# Editing a minibinder against a Pseudomonas Calx-beta protein

The target is a Calx-beta domain-containing protein from Pseudomonas.

Target sequence: MTVEIALMSILKNSIKQSVAAGSCIGTIGSGVPFNAGLVELSEGTFPLPHGEAHVMFARQRAPSPDYSTKEIKLSFSKGLAAGRYNLTRGASEARITYLDNTNPDNPVIYTQNAGTAQLEYENGVFSGEVSVLVENNDDDQPRTLNILITFSASRNTVRSNRRRAALVAA

Starting binder: EEEEEEEEEEDELSRKIRRRAWYLSNEKGYSFKKAREELGKKFGANSPRVKRLIQRIAIRVWHDNPPQ

Backbone model:
């Protein structure tokens, strides 16, 4: 029995969810395709100076029977003009993380090391292109990989779930 | 799925783990793996339930606010 995300259809609706919330496509590592089946646009509050930000969340789920996931979260401070932004370790205008959940018992998180993104928030759409080296520092010798993606994410305006976006309880 | 975060009443253990995870990320700059190990030592990773709780909380903290 597959636990479908029919919950994504749940609505308590002051905001309609877009069924076609966007796309996030590219490669992670040495030419390994990434093609997210779920792309969401939201907002978040982060420690200053990043502050209030638009957040793109993208998840690729491997097909049955694997079901493992790979996730990208990219945040962009509100109020910034369309343009090119650095994704170095200390950068505060845009931040990206990559979660490799191939082994759910031992997830691996990567954070930005060096790179750039062309980013834009216009007319309720957060979009851009990212070229970044991300790193994991779990071991003495950091592991790195390149992320090359193009994305477009729209605000979920169509539905709330049964809790917020997919659910009624609240 | 939709019940994990909002339906789960946050209990004292979860609050302690989250606060410690934020500290390890923000103040100590620990890697995700090192932080999970430290949380396991402190909160008792012998319990599979506690181990899964630590992992879920740490993933959320580190995904949303990685050390820089």

Every structure and binding outcome here is a computed prediction, and none has been measured.

## Round 1: W22->F

W22, in the binder's first helix, only grazes target P47. What is your call on W22->F: keep, cut, or indifferent?

Result: Keep; predicted binding improves. F22 makes no lasting contact with the target, so the contacts do not explain the gain. This design becomes the template, the running best on which later replacements are made.

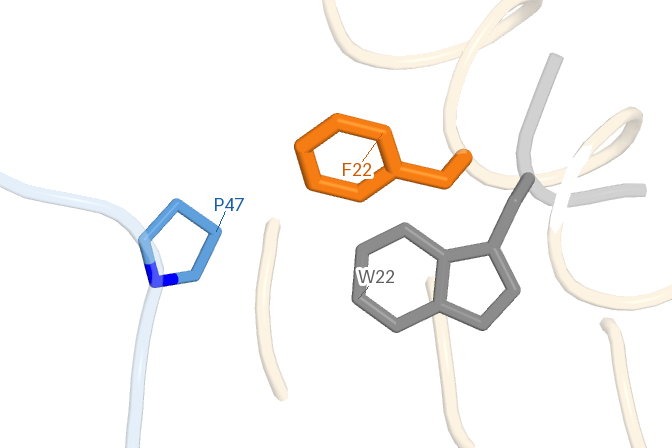
W22->F beside target P47, with the old side chain gray, the new one orange and target residues blue. Only one of the repeated predictions is pictured each time, with dashes for its possible hydrogen bonds; some don't hold up in repeat predictions, and the text doesn't count them.

## Round 2: E4->Y/D64->Q/P66->E

Binder E4 has no target partner. D64, in the third helix, rests against target F46 and forms a salt bridge with target K73, while P66 lies against target T111. Do these replacements raise, lower, or preserve predicted binding?

Result: They lower it. The binder moves, and its H63 reaches target E71. Q64 has only a backbone hydrogen bond to K73, and Y4 and E66 find no partners. Losing the charge pair may contribute, though it is not tested alone.

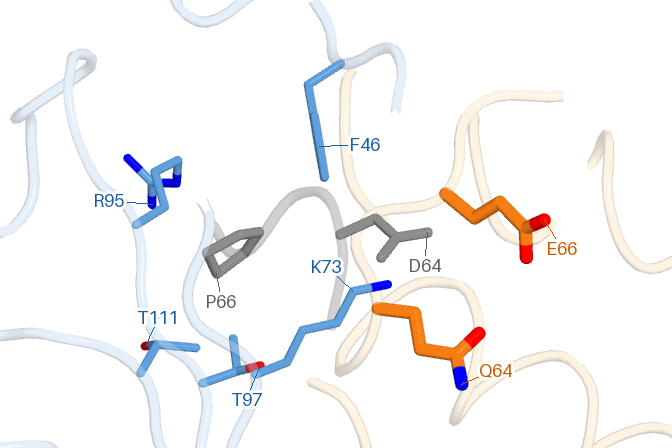
D64->Q/P66->E with target F46, K73, R95, T97 and T111.

## Round 3: E5->K

Binder E5, in the first helix, makes no regular target contact. Suppose it were lysine: would the binder be predicted to bind more poorly?

Result: Yes, more poorly. K5 also has no partner. Elsewhere, binder K51 gains a salt bridge to target D105, and binder Q55 loses its hydrogen bond to the backbone of target P104. Any effect of the charge reversal seems indirect.

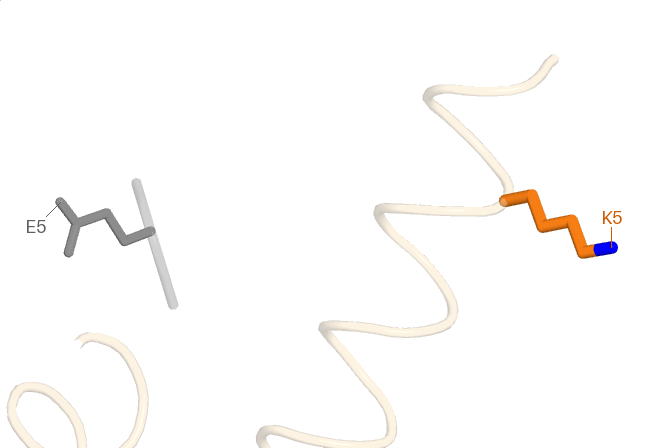
E5->K, with the old binder laid onto the new pose and no target residue near enough to draw.

## Round 4: H63->F

H63, in the binder's third helix, lies against target K73 and T97 and hydrogen-bonds to T97. Keep, cut, or indifferent?

Result: Indifferent; predicted binding is about flat, and the template stays. The binder resettles with F63 against target F57, E71, I72, K73, T97, Y98 and L99. That broader packing may be offset by losing the hydrogen bond and binder D64's contact with target F46.

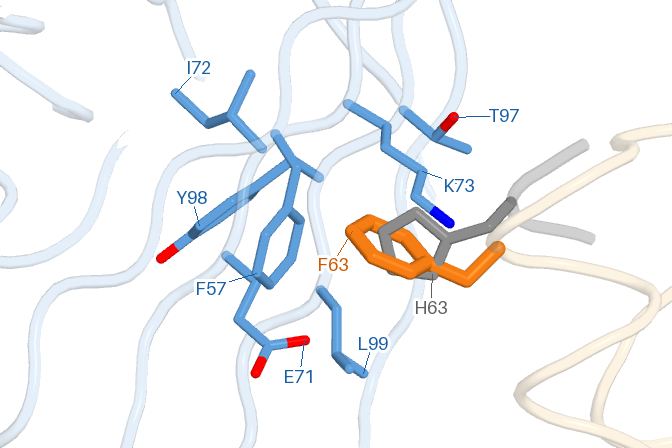
H63->F with target F57, E71, I72, K73, T97, Y98 and L99.

## Round 5: S31->Y/K33->E/R36->Y

Binder loop residue S31 brushes target N137 and D138. In the second helix, K33 rests on D138 with a backbone hydrogen bond, and R36 skims target D105, N106 and P107. Is binding expected to rise, fall, or hold?

Result: It is expected to fall sharply, and the binder cannot be placed reliably. Removing positive charges and adding a negative one near target aspartates could be responsible, as could the bulky tyrosines.

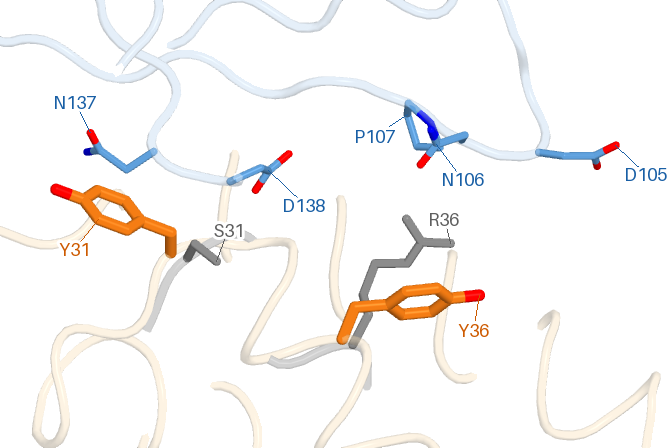
S31->Y and R36->Y, laid onto the earlier design's pose, with target D105, N106, P107, N137 and D138.

## Round 6: E1->D/S31->D/Q68->E

The binder's end residues, E1 and Q68, have no regular partners, while S31 sits lightly against target N137 and D138. Would these replacements give a poorer predicted binder?

Result: Yes, a far poorer one, with no trustworthy placement. Repulsion between D31 and target D138 is plausible, but the replacements cannot be separated.

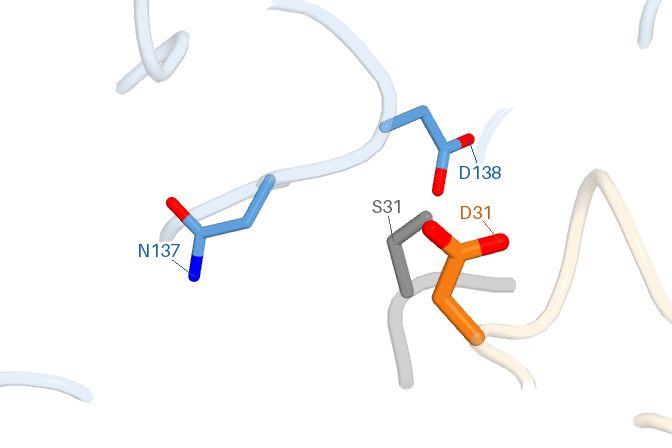
S31->D with target N137 and D138.

## Round 7: F32->L/R36->K/Q55->R

Binder F32 covers target P107 and I109, and R36 skims the target's D105 to P107 loop. Q55 leans on P107 and hydrogen-bonds to the backbone of target P104. Would you keep this set, cut it, or shrug?

Result: Cut it; predicted binding worsens. L32 holds only I109, K36 loses touch, and R55 merely grazes the loop. The binder shifts, and its R60 pairs with target E71, which apparently does not make up for the looser hold around P107.

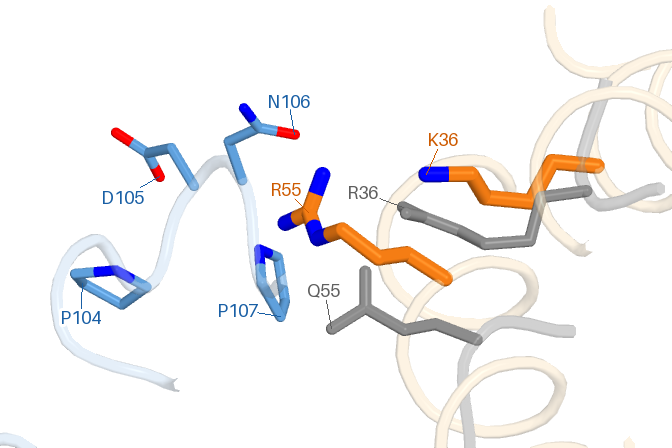
Q55->R and R36->K with target P104, D105, N106 and P107.

## Round 8: E2->D/F32->Y/Q68->M

Binder E2 and Q68 lack target partners, whereas F32 sits against target P107 and I109. Do these replacements raise, lower, or preserve modelled binding?

Result: They lower it greatly, leaving no dependable arrangement of the complex. Tyrosine's hydroxyl may fit badly on this nonpolar patch, though the other replacements could contribute.

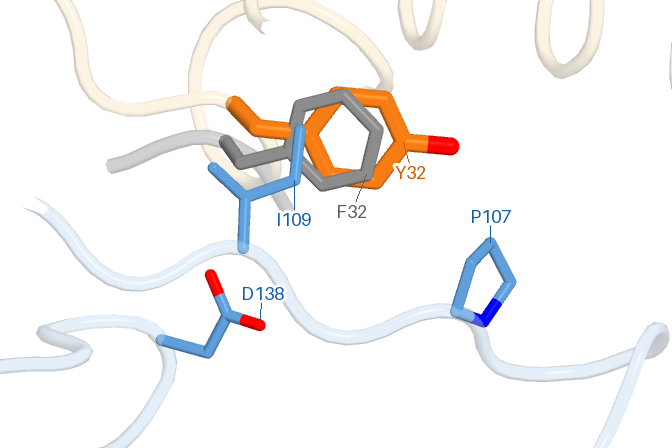
F32->Y with target P107, I109 and D138.

## Round 9: N65->F

N65, in the binder's tail loop, rests against target P47. Suppose it were phenylalanine: would predicted binding be poorer?

Result: Yes, poorer. F65 also rests against P47 and adds no partner on this template. The contacts leave the decline unexplained.

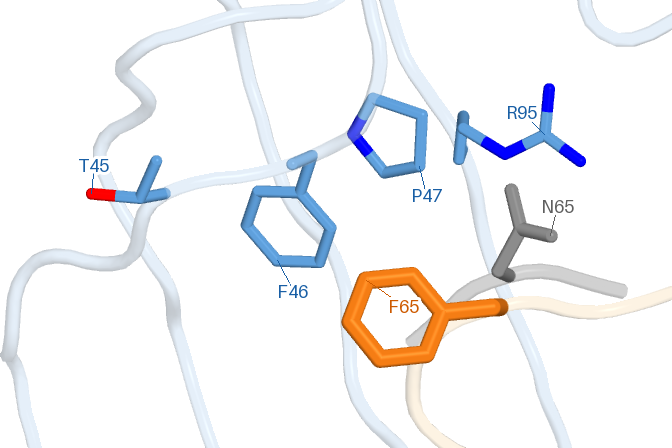
N65->F with target T45, F46, P47 and R95.

## Round 10: F22->I/K33->N/Q55->Y

Binder F22 has no regular partner. K33 holds target D138, and Q55 meets target P107 and the backbone of P104. What is your call: keep, cut, or indifferent?

Result: Cut; predicted binding is much worse, and the binder's position becomes uncertain. Disturbing the holds on both target loops at once is a possible cause.

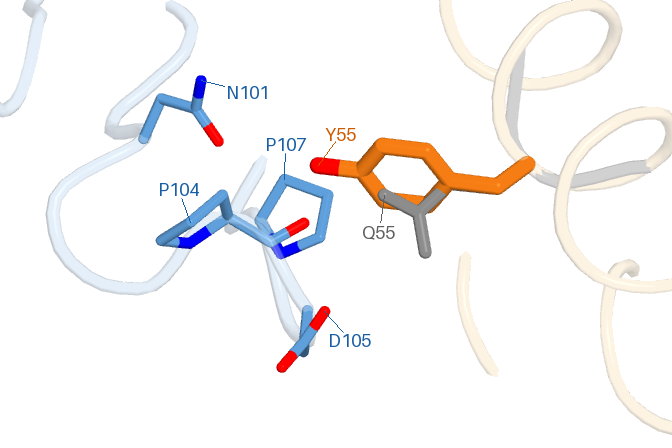
Q55->Y, laid onto the earlier design's pose, with target N101, P104, D105 and P107.

## Round 11: R18->L/R19->A/H63->F

R18 and R19, in the binder's first helix, have no lasting target contacts. H63 touches target K73 and hydrogen-bonds to target T97. Is binding predicted to rise, fall, or hold?

Result: It is predicted to rise, and this becomes the template. The binder shifts so that L18 meets target L7, I10 and L11, with A19 brushing L7. F63 regains the broad seat of round 4, plus a backbone hydrogen bond to T97, and binder P67 and Q68 hydrogen-bond to target R95.

Since H63->F alone was neutral, the first-helix pair seems to make the difference, perhaps by offering a nonpolar face to the target's hydrophobic helix.

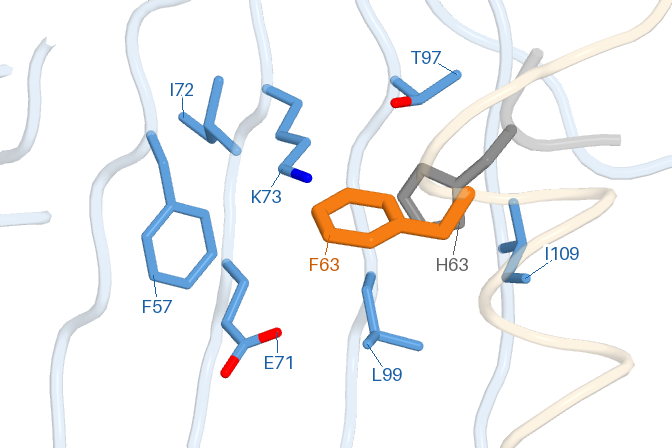
H63->F with target F57, E71, I72, K73, T97, L99 and I109.

## Round 12: K33->Q/F63->H/N65->W

Binder K33 now also forms a salt bridge with target D139, beside its hold on D138. F63 lies across the target's strands, and N65 brushes target I10, T45 and F46. Would these replacements weaken predicted binding?

Result: Yes, greatly. W65 gains packing with target I10, F46 and P47 and a hydrogen bond to the T45 backbone. However, Q33 loses the salt bridge, and H63 reaches only target K73, T97 and L99. Those losses probably outweigh the gains.

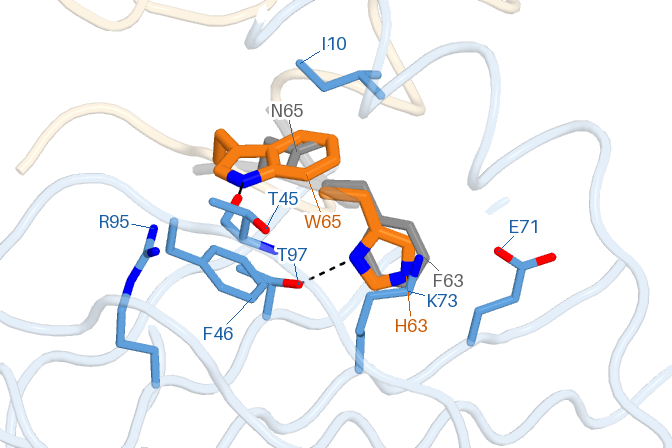
F63->H/N65->W with target I10, T45, F46, E71, K73, R95 and T97.

## Round 13: Q68->N

The binder's last residue, Q68, lies against target R95 and hydrogen-bonds to it and to the backbone of target P47. Keep, cut, or indifferent?

Result: Indifferent; predicted binding hardly changes, and the template retains Q68. N68 still bonds to R95 and switches to the backbone of target L48. The shorter amide seems to do much the same job.

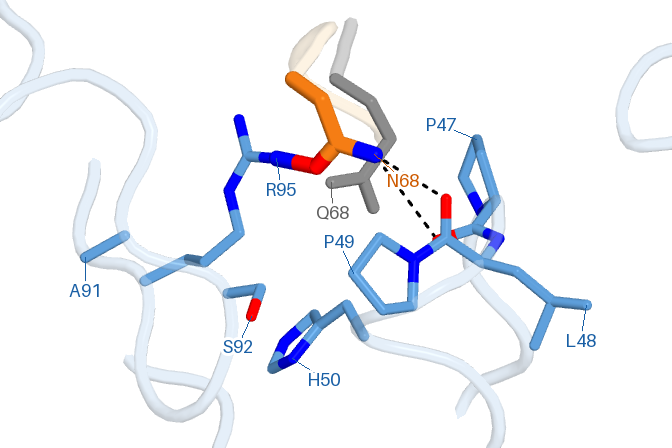
Q68->N with target P47, L48, P49, H50, A91, S92 and R95.

## Round 14: S31->G/F32->L/R36->E

Binder S31 brushes target N137 and D138, F32 covers target P107 and I109, and R36 skims target D105 to P107. Do these replacements raise, lower, or preserve predicted binding?

Result: They lower it steeply. G31 only brushes D138, L32 again loses P107, and E36 has no partner. As the binder moves, K33 loses its bonds to target D138 and D139, and Q55 its bond to target P104. A smaller side chain at 32 and an acid near D105 may both loosen this side.

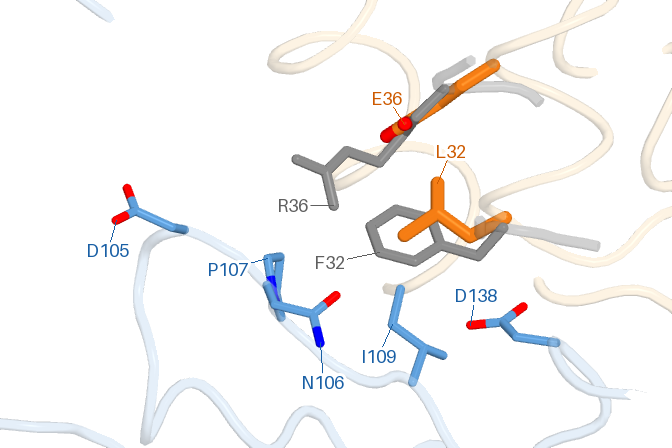
F32->L/R36->E with target D105, N106, P107, I109 and D138.

## Round 15: P48->R/R60->I/N65->F

In the binder's third helix, P48 has no target partner and R60 lies against target I10. N65 brushes target I10, T45 and F46. Would these replacements make a poorer predicted binder?

Result: No, a better one, which becomes the template. R48 has no partner, I60 keeps the I10 contact, and F65 settles against target F46. Nonpolar side chains plausibly suit both neighbors. Yet N65->F alone did worse in round 9, where it met target P47, so its value may depend on its surroundings, and no single replacement earns the credit.

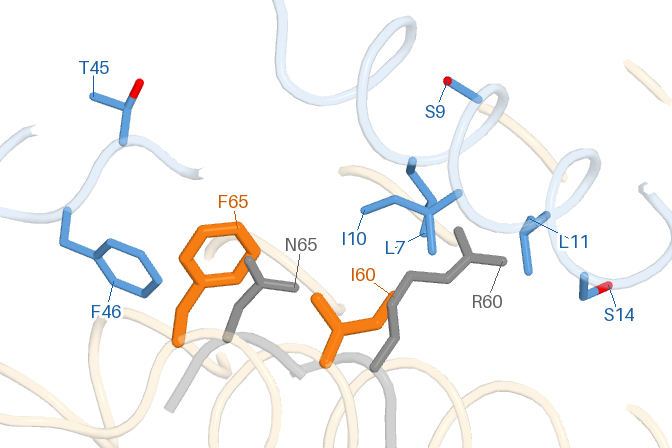
R60->I and N65->F with target L7, S9, I10, L11, S14, T45 and F46.

## Round 16: R15->H/F63->I/P67->S

Binder R15 forms a salt bridge with target E4. F63 occupies its broad seat around target T97, and P67 makes a backbone hydrogen bond to target R95. Would you keep this set, cut it, or shrug?

Result: Cut it; modelled binding is far worse. H15 only grazes target L7, and S67 loses contact. In the displaced binder, I63 touches target I109 and bonds through the backbone to R95, while F65 leaves target F46. Losing the salt bridge and the aromatic seat could both matter.

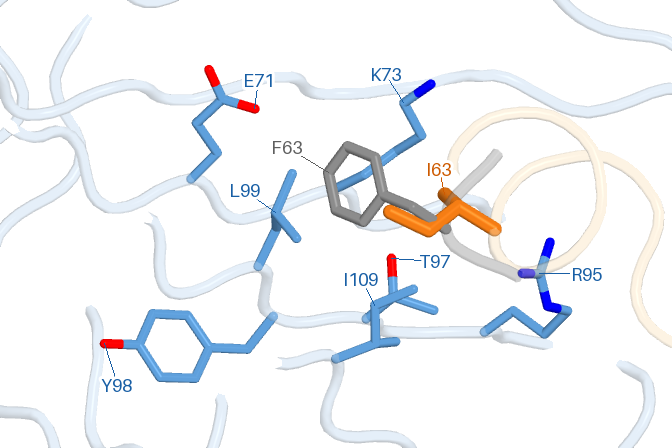
F63->I with target E71, K73, R95, T97, Y98, L99 and I109.

## Round 17: F32->W/R56->N/I59->M

Binder F32 rests on target P107 and I109, R56 has no regular partner, and I59 lightly meets target L99, P107 and I109. Is binding expected to rise, fall, or hold?

Result: It is expected to fall a long way, with no credible placement of the binder. Tryptophan and methionine may crowd the same patch, though neither is tested alone.

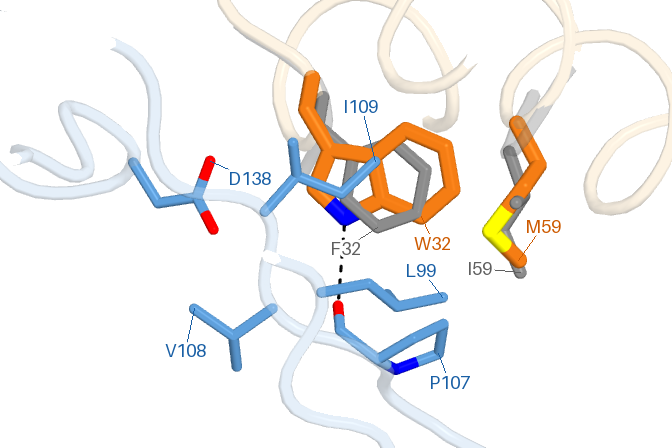
F32->W and I59->M with target L99, P107, V108, I109 and D138.

## Round 18: F63->Q

Binder F63 contacts target F57, E71, I72, K73, T97, Y98 and L99. Suppose it were glutamine: would predicted binding be poorer?

Result: Yes, far poorer. Q63 retains only T97, and the binder shifts, with F32 and R36 making new contacts on the target's loops. This lone replacement suggests that a flexible polar side chain cannot stand in for the ring on this template.

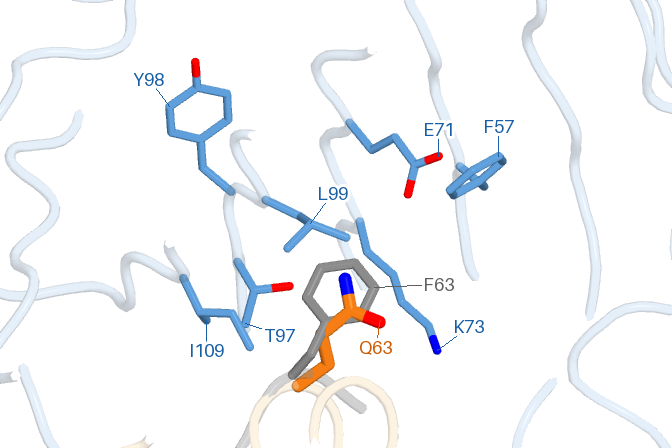
F63->Q with target F57, E71, K73, T97, Y98, L99 and I109.

## The final design

The best design comes from round 15 and carries R18->L/R19->A/W22->F/P48->R/R60->I/H63->F/N65->F. It is predicted to bind far better than the starting binder, with a confidently modelled interface.

Final binder: EEEEEEEEEEDELSRKILARAFYLSNEKGYSFKKAREELGKKFGANSRRVKRLIQRIAIIVWFDFPPQ

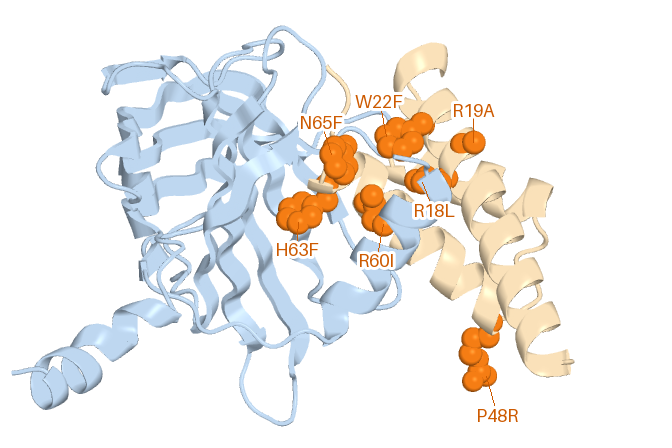
The final complex, with the target pale blue, the binder pale orange and side chains that differ from the start as orange spheres.

## What the predictions favor

The predictions favor phenylalanine at binder position 63, spread over the target's strands around K73, T97 and L99. It brings no gain alone, but swapping it for glutamine in the final design is very costly. They also favor phenylalanine at 32, against target P107 and I109: every set with leucine, tyrosine or tryptophan there does worse, although other replacements always come along.

Nonpolar side chains are favored at binder 18 and 60, facing the target's first helix, where L18 ends up against V3 and I60 against I10. F65 against target F46 is supported only in combination.

Around this packing, the favored designs pair binder R15 with target E4, K33 with target D138 and D139, and D64 with target K73. Binder Q55 bonds to the backbone of target P104, and the tail holds target R95 through P67 and either amide, glutamine or asparagine, at 68.

The predictions argue against giving up those charge pairs, and against acids at binder 31, 33 or 36 near the target's aspartates, though both lessons rest on grouped replacements.